The target is a DUF5071 domain-containing protein from Bacteroidota.

Target sequence: MQPQLPKHKGDLEAIADLKNYSYEQVKPIVPELLTWLQDLNWPVAGPIALYLQSIAKHITDDIIAILRGQDEVWKYWLVLVFGTNATAPIDPKLLAEFKRIATQPTKAEIAEETQELALEVIKKTKT

Starting nanobody, numbered sequentially along the chain: QVQLQESGGGLVQPGGSLRLSCAASGTIFNLNYMGWYRQAPGKERELVASIYGDGSTYYAESVEGRFTISRDNVKNTLYLQMNSLKPEDTAMYYCRDRISRSWGQGTQVTVSS

Co-folded model of the target and the binder:
């Protein structure tokens, strides 16, 4: 059985088995799965976020590409999911990007409150 | 629709304690993205404390060791226990659902000698 993408924001049936797939099985669709984190208020976003957190070490480059992109709201959600709410130690490359946002934010990153989240990430990891 | 209602503020002497409550409805507690903010007169709102999906917490340096954030998922209520209060803690305190990015109306805390 192959992993499926949601057909719409509420398509929980399509992703019901997502948690059972390994990274190798979802690798081709990881970029598409990440698009469902553009708004955590979408019903599918929570379950997809939880799954992607479990394979975060494998998708660091995919996350960083979005953090360096121009979708400022998407960046906010990714720092929230993979930074402040990370379930495992954060990959050093990803942590470096959070440190850049915390200490050298763009104006958009300040306005979207993404810098605030990045500062939380830095403080949490110093304990 | 997210609704947030703070309570428990008041006037207290330095060194005193207060417990703030935030009754929430309509929130999605998946990943548990809730926080307490405060705004003193003439200043910007600042994050005071957050609680995350795994139960871990964050505190601003100015309140660490004195304030404790907690939640009761059965009652859908967020709490802020504030001990050893100082005049500098005087502010309007707001809870926030960080998913919907909604704010409550706020509850005033005044610490005065």
């Amino acid at each position: 059985m192959q992993p499926q993408l949601p057909k719409h924001k509420g398509d929980l049936e399509a992703i019901a088995d997502l948690k059972n797939y390994s990274y190798e099985q979802v690798k081709p669709i990881v970029p598409e799965l990440l698009t469902w984190l553009q708004d955590l208020n979408w019903p599918v976003a929570g379950p997809i976020a939880l799954y992607l957190q479990s394979i975060a070490k494998h998708i660091t480059d995919d996350i960083i590409a979005i953090l360096r992109g121009q979708d400022e709201v998407w960046k906010y959600w990714l720092v929230l999911v993979f930074g402040t709410n990370a379930t495992a130690p954060i990959d050093p490359k990803l942590l470096a990007e959070f440190k850049r946002i915390a200490t050298q934010p763009t104006k958009a990153e300040i306005a979207e409150e993404t810098q605030e989240l990045a500062l939380e990430v830095i403080k949490k990891t110093k304990t | 629709q997210v609704q947030l209602q703070e309570s428990g503020g008041g006037l207290v002497q330095p060194g005193g304690s207060l417990r703030l409550s935030c009754a929430a409805s309509g929130t999605i507690f998946n990943l548990n993205y809730m926080g307490w903010y405060r705004q003193a007169p003439g200043k910007e709102r600042e994050l005071v404390a957050s609680i995350y999906g795994d139960g871990s917490t964050y505190y601003a340096e100015s309140v660490e060791g004195r304030f404790t954030i907690s939640r009761d998922n059965v009652k859908n209520t967020l709490y802020l226990q504030m001990n050893s209060l100082k005049p500098e803690d005087t502010a309007m305190y707001y809870c926030r659902d960080r998913i919907s990015r909604s704010w409550g109306q706020g509850t005033q805390v005044t610490v005065s000698s």

All structures and binding effects described here come from computational prediction, not from laboratory measurement.

Introducing Y33->F + Y52->E + Y59->L into the starting nanobody is predicted to lower binding sharply. Originally, Y33 in CDR1 rests against target L40, L80 and N85. Y52 in CDR2 lies against target T84, N85 and K124 and hydrogen-bonds to E120, while binder Y59 makes no lasting contact. The variant cannot be placed reliably. A glutamate at 52 could repel target E120, but the three mutations cannot be judged separately. The starting design remains the current lead.

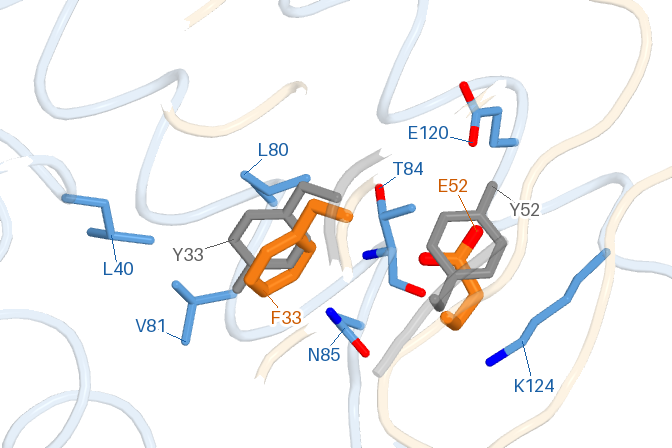
Y52->E and Y33->F are shown near target L40, L80, N85 and E120, with old side chains gray, new ones orange and target residues blue. Dashes in these pictures mark polar contacts in a single prediction; only those that persist from model to model count as bonds in the text.

For the binder carrying R101->N, the predicted association is strongly disfavored relative to the current lead. R101 in CDR3 leans on target Y76 and engages target E112 through both a salt bridge and a hydrogen bond to its backbone. Asparagine is shorter and uncharged, and no dependable complex emerges with it. This acidic patch probably needs arginine's reach and positive charge.

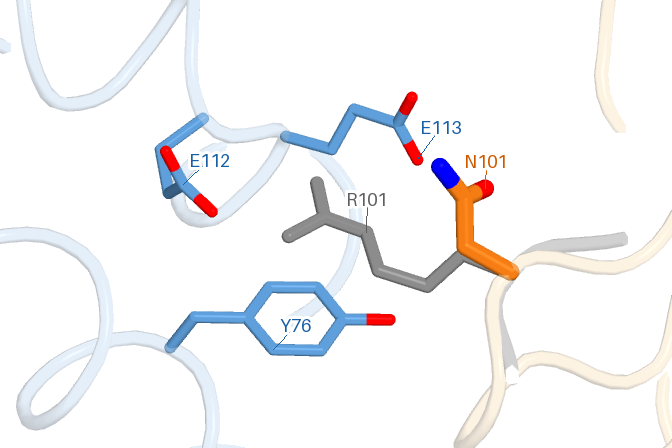
R101->N is overlaid on the earlier design's pose beside target Y76, E112 and E113.

Binding-wise, the G53->S variant is predicted to be improved. G53 in CDR2 only grazes target N85, whereas S53 hydrogen-bonds to it through the backbone. Binder S50 also gains a hydrogen bond to target E120. Serine is less flexible than glycine, so it may steady the loop while adding little bulk. This design becomes the current lead.

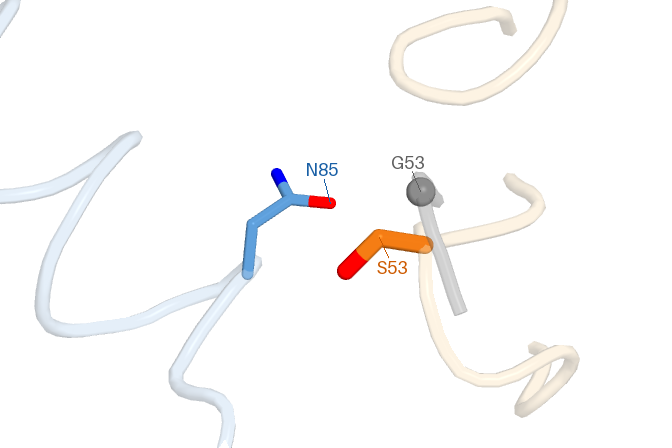
G53->S is shown beside target N85.

Introducing N30->S + G55->D + I99->V is expected to raise binding. Binder positions 30 and 55 make no lasting contact before or after. In CDR3, V99 keeps the isoleucine's contact with target L40 and backbone hydrogen bond to N41, and also nestles against N41 and W77, a largely nonpolar patch that suits valine.

CDR2 contacts shift too. Binder S56 now rests against target K126, and binder T57 forms a backbone-to-backbone hydrogen bond with T125, while the bonds from binder S50 to target E120 and binder S56 to target K124 disappear. No single mutation can take the credit, and all three join S53 in the current lead.

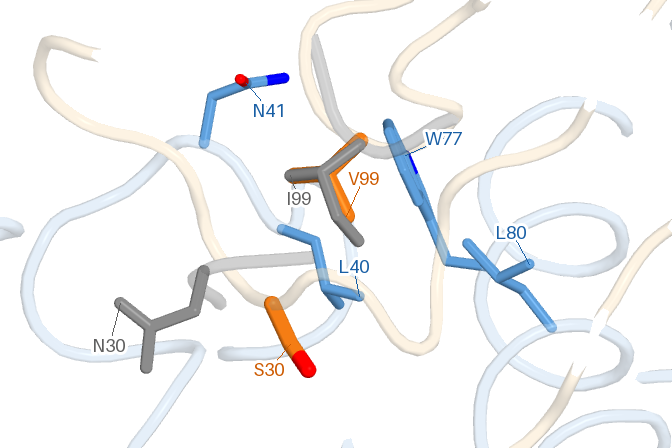
I99->V and N30->S are shown with target L40, N41, W77 and L80.

For the binder carrying Y52->T + D54->S + R101->G, association is computed to be far less favorable than for the current lead. The design gives up the Y52 ring, the faint contacts of D54 with target A86, K124 and K126, and the salt bridges that R101 now makes with both target E112 and E113. Its placement is uncertain. Losing R101 could be enough, given the earlier asparagine result.

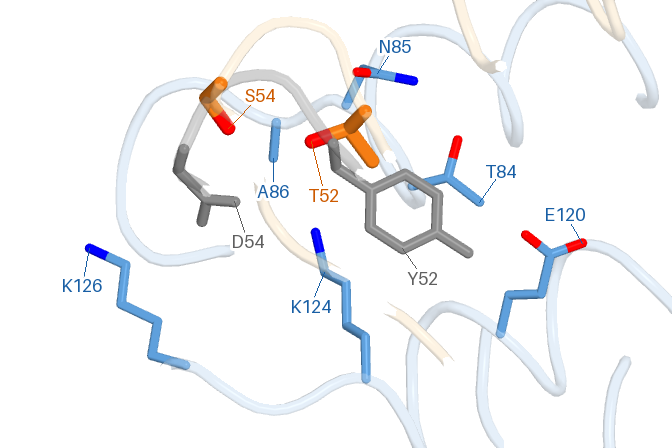
Y52->T and D54->S are overlaid on the earlier pose near target T84, A86, E120 and K124.

Binding-wise, the Y52->W + D55->S + S100->V variant is predicted to be badly impaired. W52 still covers target T84, E120 and K124, but loses tyrosine's hydrogen bond to E120 and its contact with N85. Binder S53 also releases N85, and binder F29 leaves target G46. Position 55 still has no lasting contact, and 100 still only skims target N41. The larger ring, lacking a hydroxyl, is the likeliest cause, though it is not tested alone.

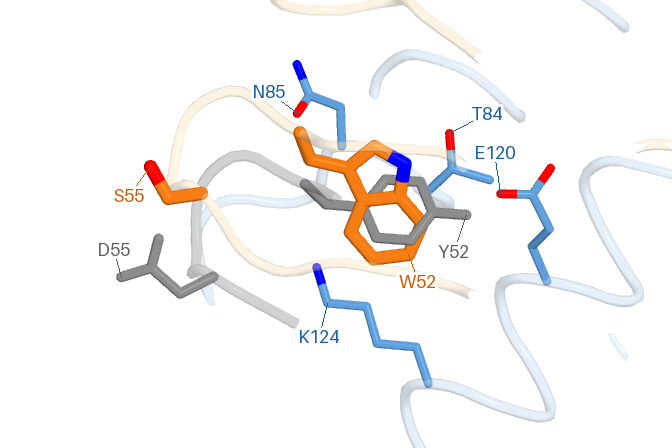
Y52->W and D55->S are shown with target T84, N85, E120 and K124.

Introducing Y58->E is predicted to weaken binding greatly. Y58 in CDR2 lies against target E120 and K123 on a helix, and the glutamate variant finds no reliable binding position. Although a carboxylate might pair with the lysine, it removes the broad aromatic surface and would bring negative charge near E120.

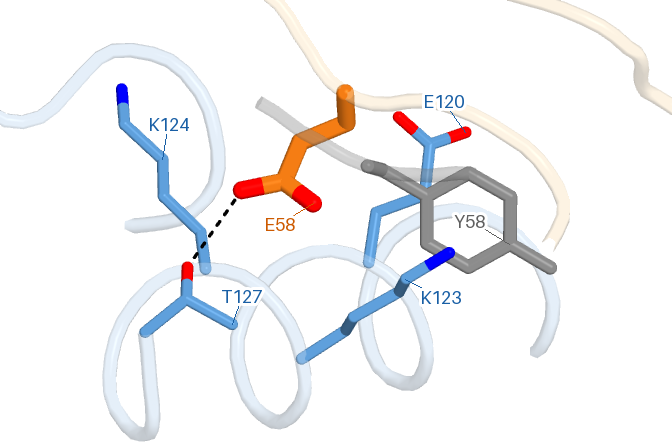
Y58->E is shown near target E120, K123 and K124.

For the binder carrying Y52->I, the modelled association is much weaker than the current lead's. Isoleucine retains only the contact with target N85, giving up T84, E120 and K124. Binder S56 and T57 also lose their hold on target K126 and T125. This single mutation suggests that hydrophobicity is not enough at 52, where tyrosine offers both a long, flat ring and a hydrogen-bonding tip.

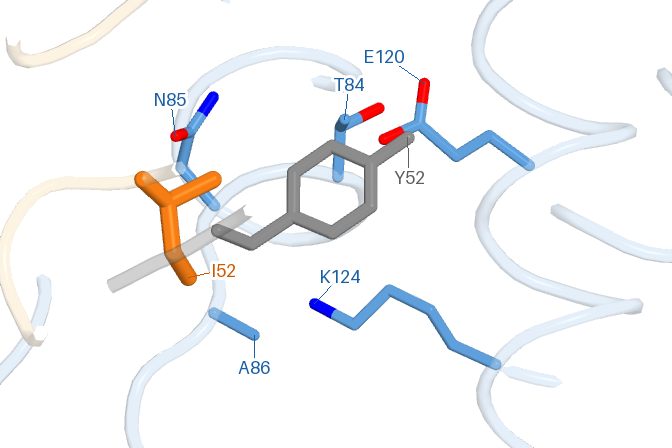
Y52->I is shown among target T84, N85, E120 and K124.

Binding-wise, the N32->G variant is expected to be severely impaired. N32 in CDR1 makes a backbone hydrogen bond to target N85, which dwindles to a faint contact with glycine. The contacts of binder S56 and T57 with target K126 and T125 vanish as well. Glycine can still form backbone bonds, so the effect is probably indirect, perhaps through a looser loop.

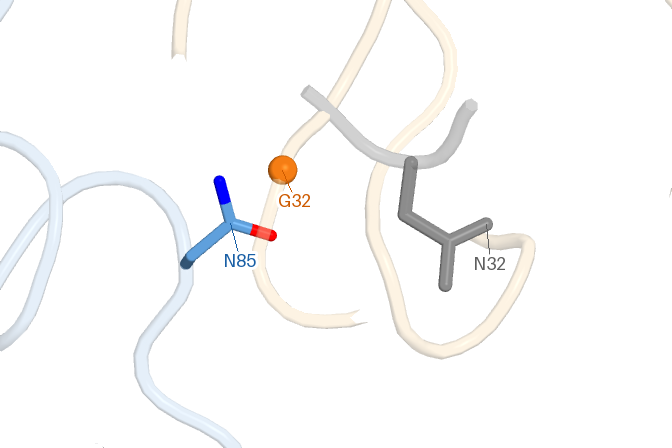
N32->G is shown beside target N85, with the old binder overlaid on the new pose.

Introducing Y33->M + Y52->V + S53->G is predicted to reduce binding substantially. M33 preserves contact with target L80 and N85 but lacks the hydrogen bond that Y33 makes to target Q53 in the current lead. V52 reaches only target T84, and binder F29 leaves target L40. G53 keeps the backbone bond to N85, so that bond does not strictly require serine. The shrunken contact at 52 echoes the isoleucine design and may explain much of the loss.

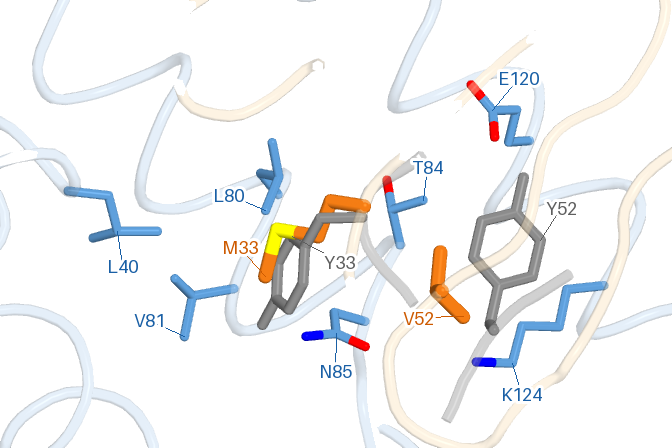
Y33->M and Y52->V are shown with target L80, T84, N85 and E120.

For the binder carrying S53->Y, the predicted association falls far below that of the current lead. The new ring settles against target T87, but the backbone hydrogen bond to N85 is lost, as is the contact of binder R98 with target L80. A bulky side chain here seems to keep the loop from seating closely.

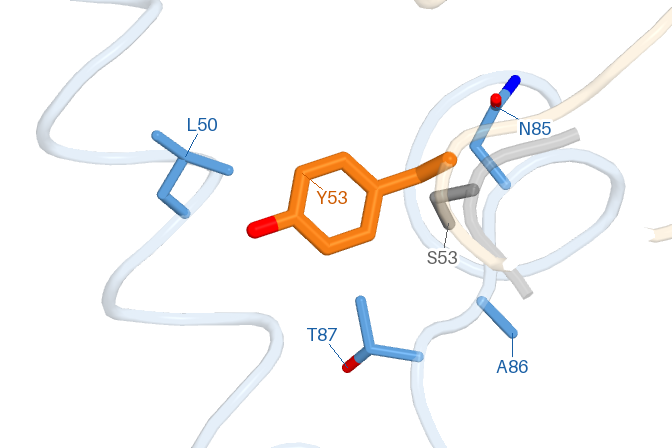
S53->Y is shown near target L50, N85, A86 and T87.

Binding-wise, the N32->S + Y33->T + V99->I variant is predicted to be essentially unchanged. S32 loses the backbone bond to target N85, but T33 hydrogen-bonds to that residue, giving up tyrosine's contacts with Q53 and L80. I99 reaches target L80 while holding L40, W77 and the backbone bond to N41.

Binder L31 gains contact with target L50 and N85, binder F29 moves from target L40 and G46 to N41, and binder Y52 lies less closely against E120. Gains and losses plausibly cancel, and the current lead stays.

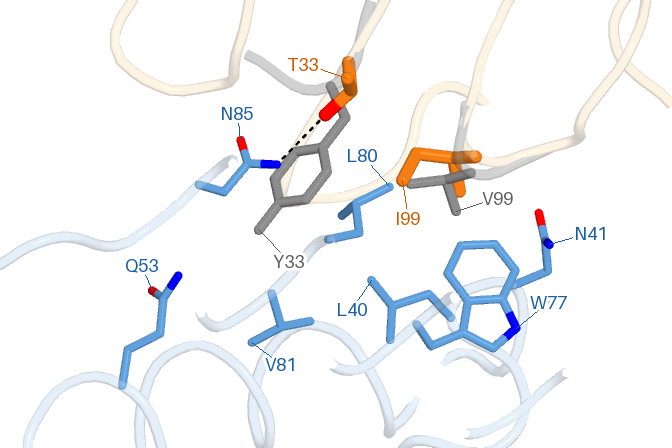
V99->I and Y33->T are shown with target L40, Q53, W77, L80 and N85.

Introducing Y58->G is computed to lower binding steeply. Glycine leaves nothing to lie against target E120 and K123. Binder S56 and T57 lose target K126 and T125, and binder R98 leaves L80. New contacts, including a backbone bond from binder Y59 to target K123, do not compensate. Since glycine and glutamate both fare poorly, loss of the ring is the simplest shared explanation.

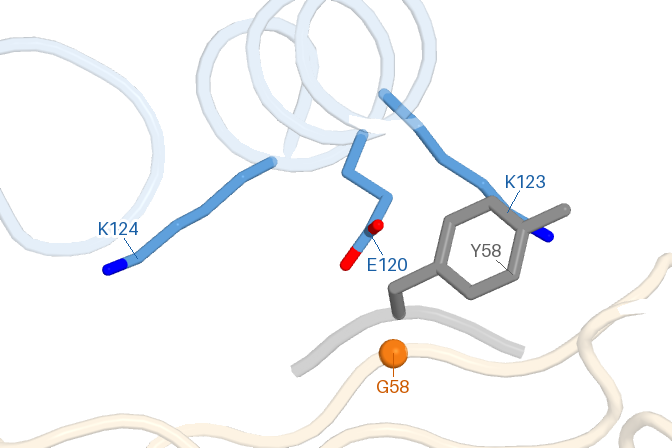
Y58->G is shown beside target E120, K123 and K124.

For the binder carrying N32->H + Y52->M + S53->L, association is predicted to be heavily disfavored. H32 and L53 both lose their backbone bonds to target N85, with leucine touching target L50 instead. M52 keeps target N85 and K124 but not T84 or E120. Framework Y37 loses its hydrogen bond to target E116, and binder S56 and T57 again disengage. Other substitutions at each of these three positions are costly alone, so blame may be shared.

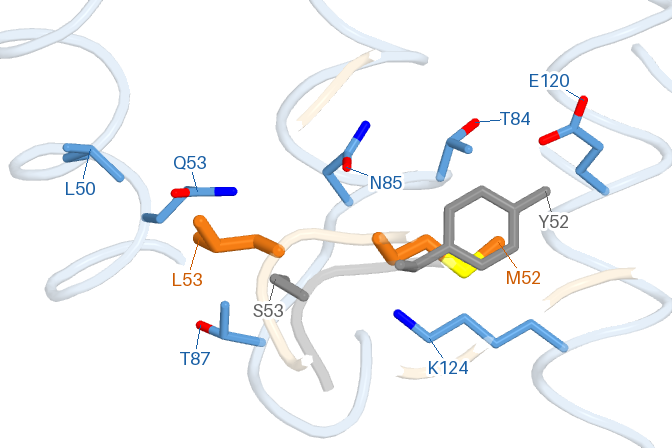
Y52->M and S53->L are shown with target L50, T84, N85, E120 and K124.

Binding-wise, the D54->S + R98->P + R101->Y variant is expected to be greatly impaired. In the current lead, R98 in CDR3 forms a salt bridge with target E120, rests against L80 and hydrogen-bonds to Y76 through the backbone. Proline has no charge and restricts the backbone, while tyrosine cannot replace the salt bridges of R101. No trustworthy complex results, probably owing more to the lost arginines than to the lightly engaged D54.

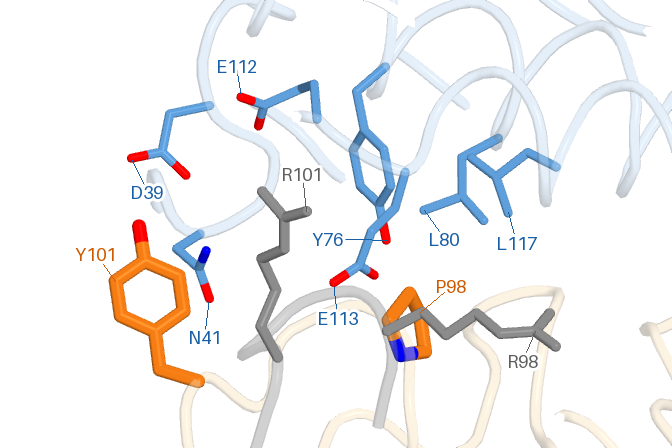
R101->Y and R98->P are overlaid on the earlier pose near target Y76, L80, E112 and E113.

Introducing S30->N + S53->G + D54->E is predicted to cause a large drop in binding. Binder S30 has no lasting contact, S53 bonds to target N85, and D54 only brushes target A86, K124 and K126. The variant cannot be positioned with confidence. Reversing the helpful serine mutation may contribute, but these few contacts do not explain so large an effect.

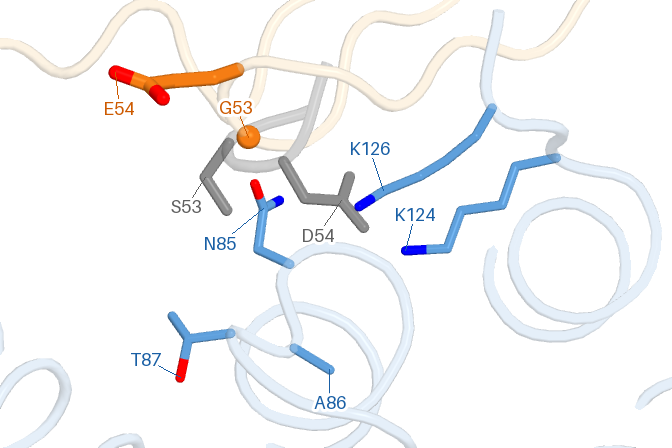
S53->G and D54->E are overlaid on the earlier pose near target N85, A86, K124 and K126.

The best design overall carries N30->S + G53->S + G55->D + I99->V. It is predicted to bind far better than the starting nanobody, with a confidently modelled interface.

Final sequence: QVQLQESGGGLVQPGGSLRLSCAASGTIFSLNYMGWYRQAPGKERELVASIYSDDSTYYAESVEGRFTISRDNVKNTLYLQMNSLKPEDTAMYYCRDRVSRSWGQGTQVTVSS

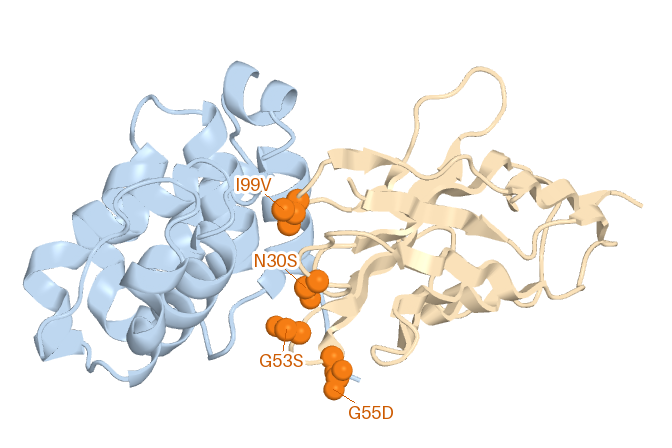
The final complex is shown with the target pale blue, the binder pale orange and side chains that differ from the start as orange spheres.

Against this target, the predictions favor tyrosines at binder positions 52 and 58, lying against the surface around target E120, K123 and K124, with Y52 also reaching T84 and N85. They favor positive charge facing the target's glutamates: binder R101 at E112 and E113, R96 at E113 and R98 at E120, although only R101 is tested alone. Binder position 99 suits valine or isoleucine against target L40 and W77.

Target N85 is best met by hydrogen bonds from a small serine at binder position 53 and from CDR1, where N32 with Y33 serves, as does S32 with T33 when accompanied by I99. The predictions argue against replacing Y52, Y58 or R101, putting glycine at 32 or adding bulk at 53.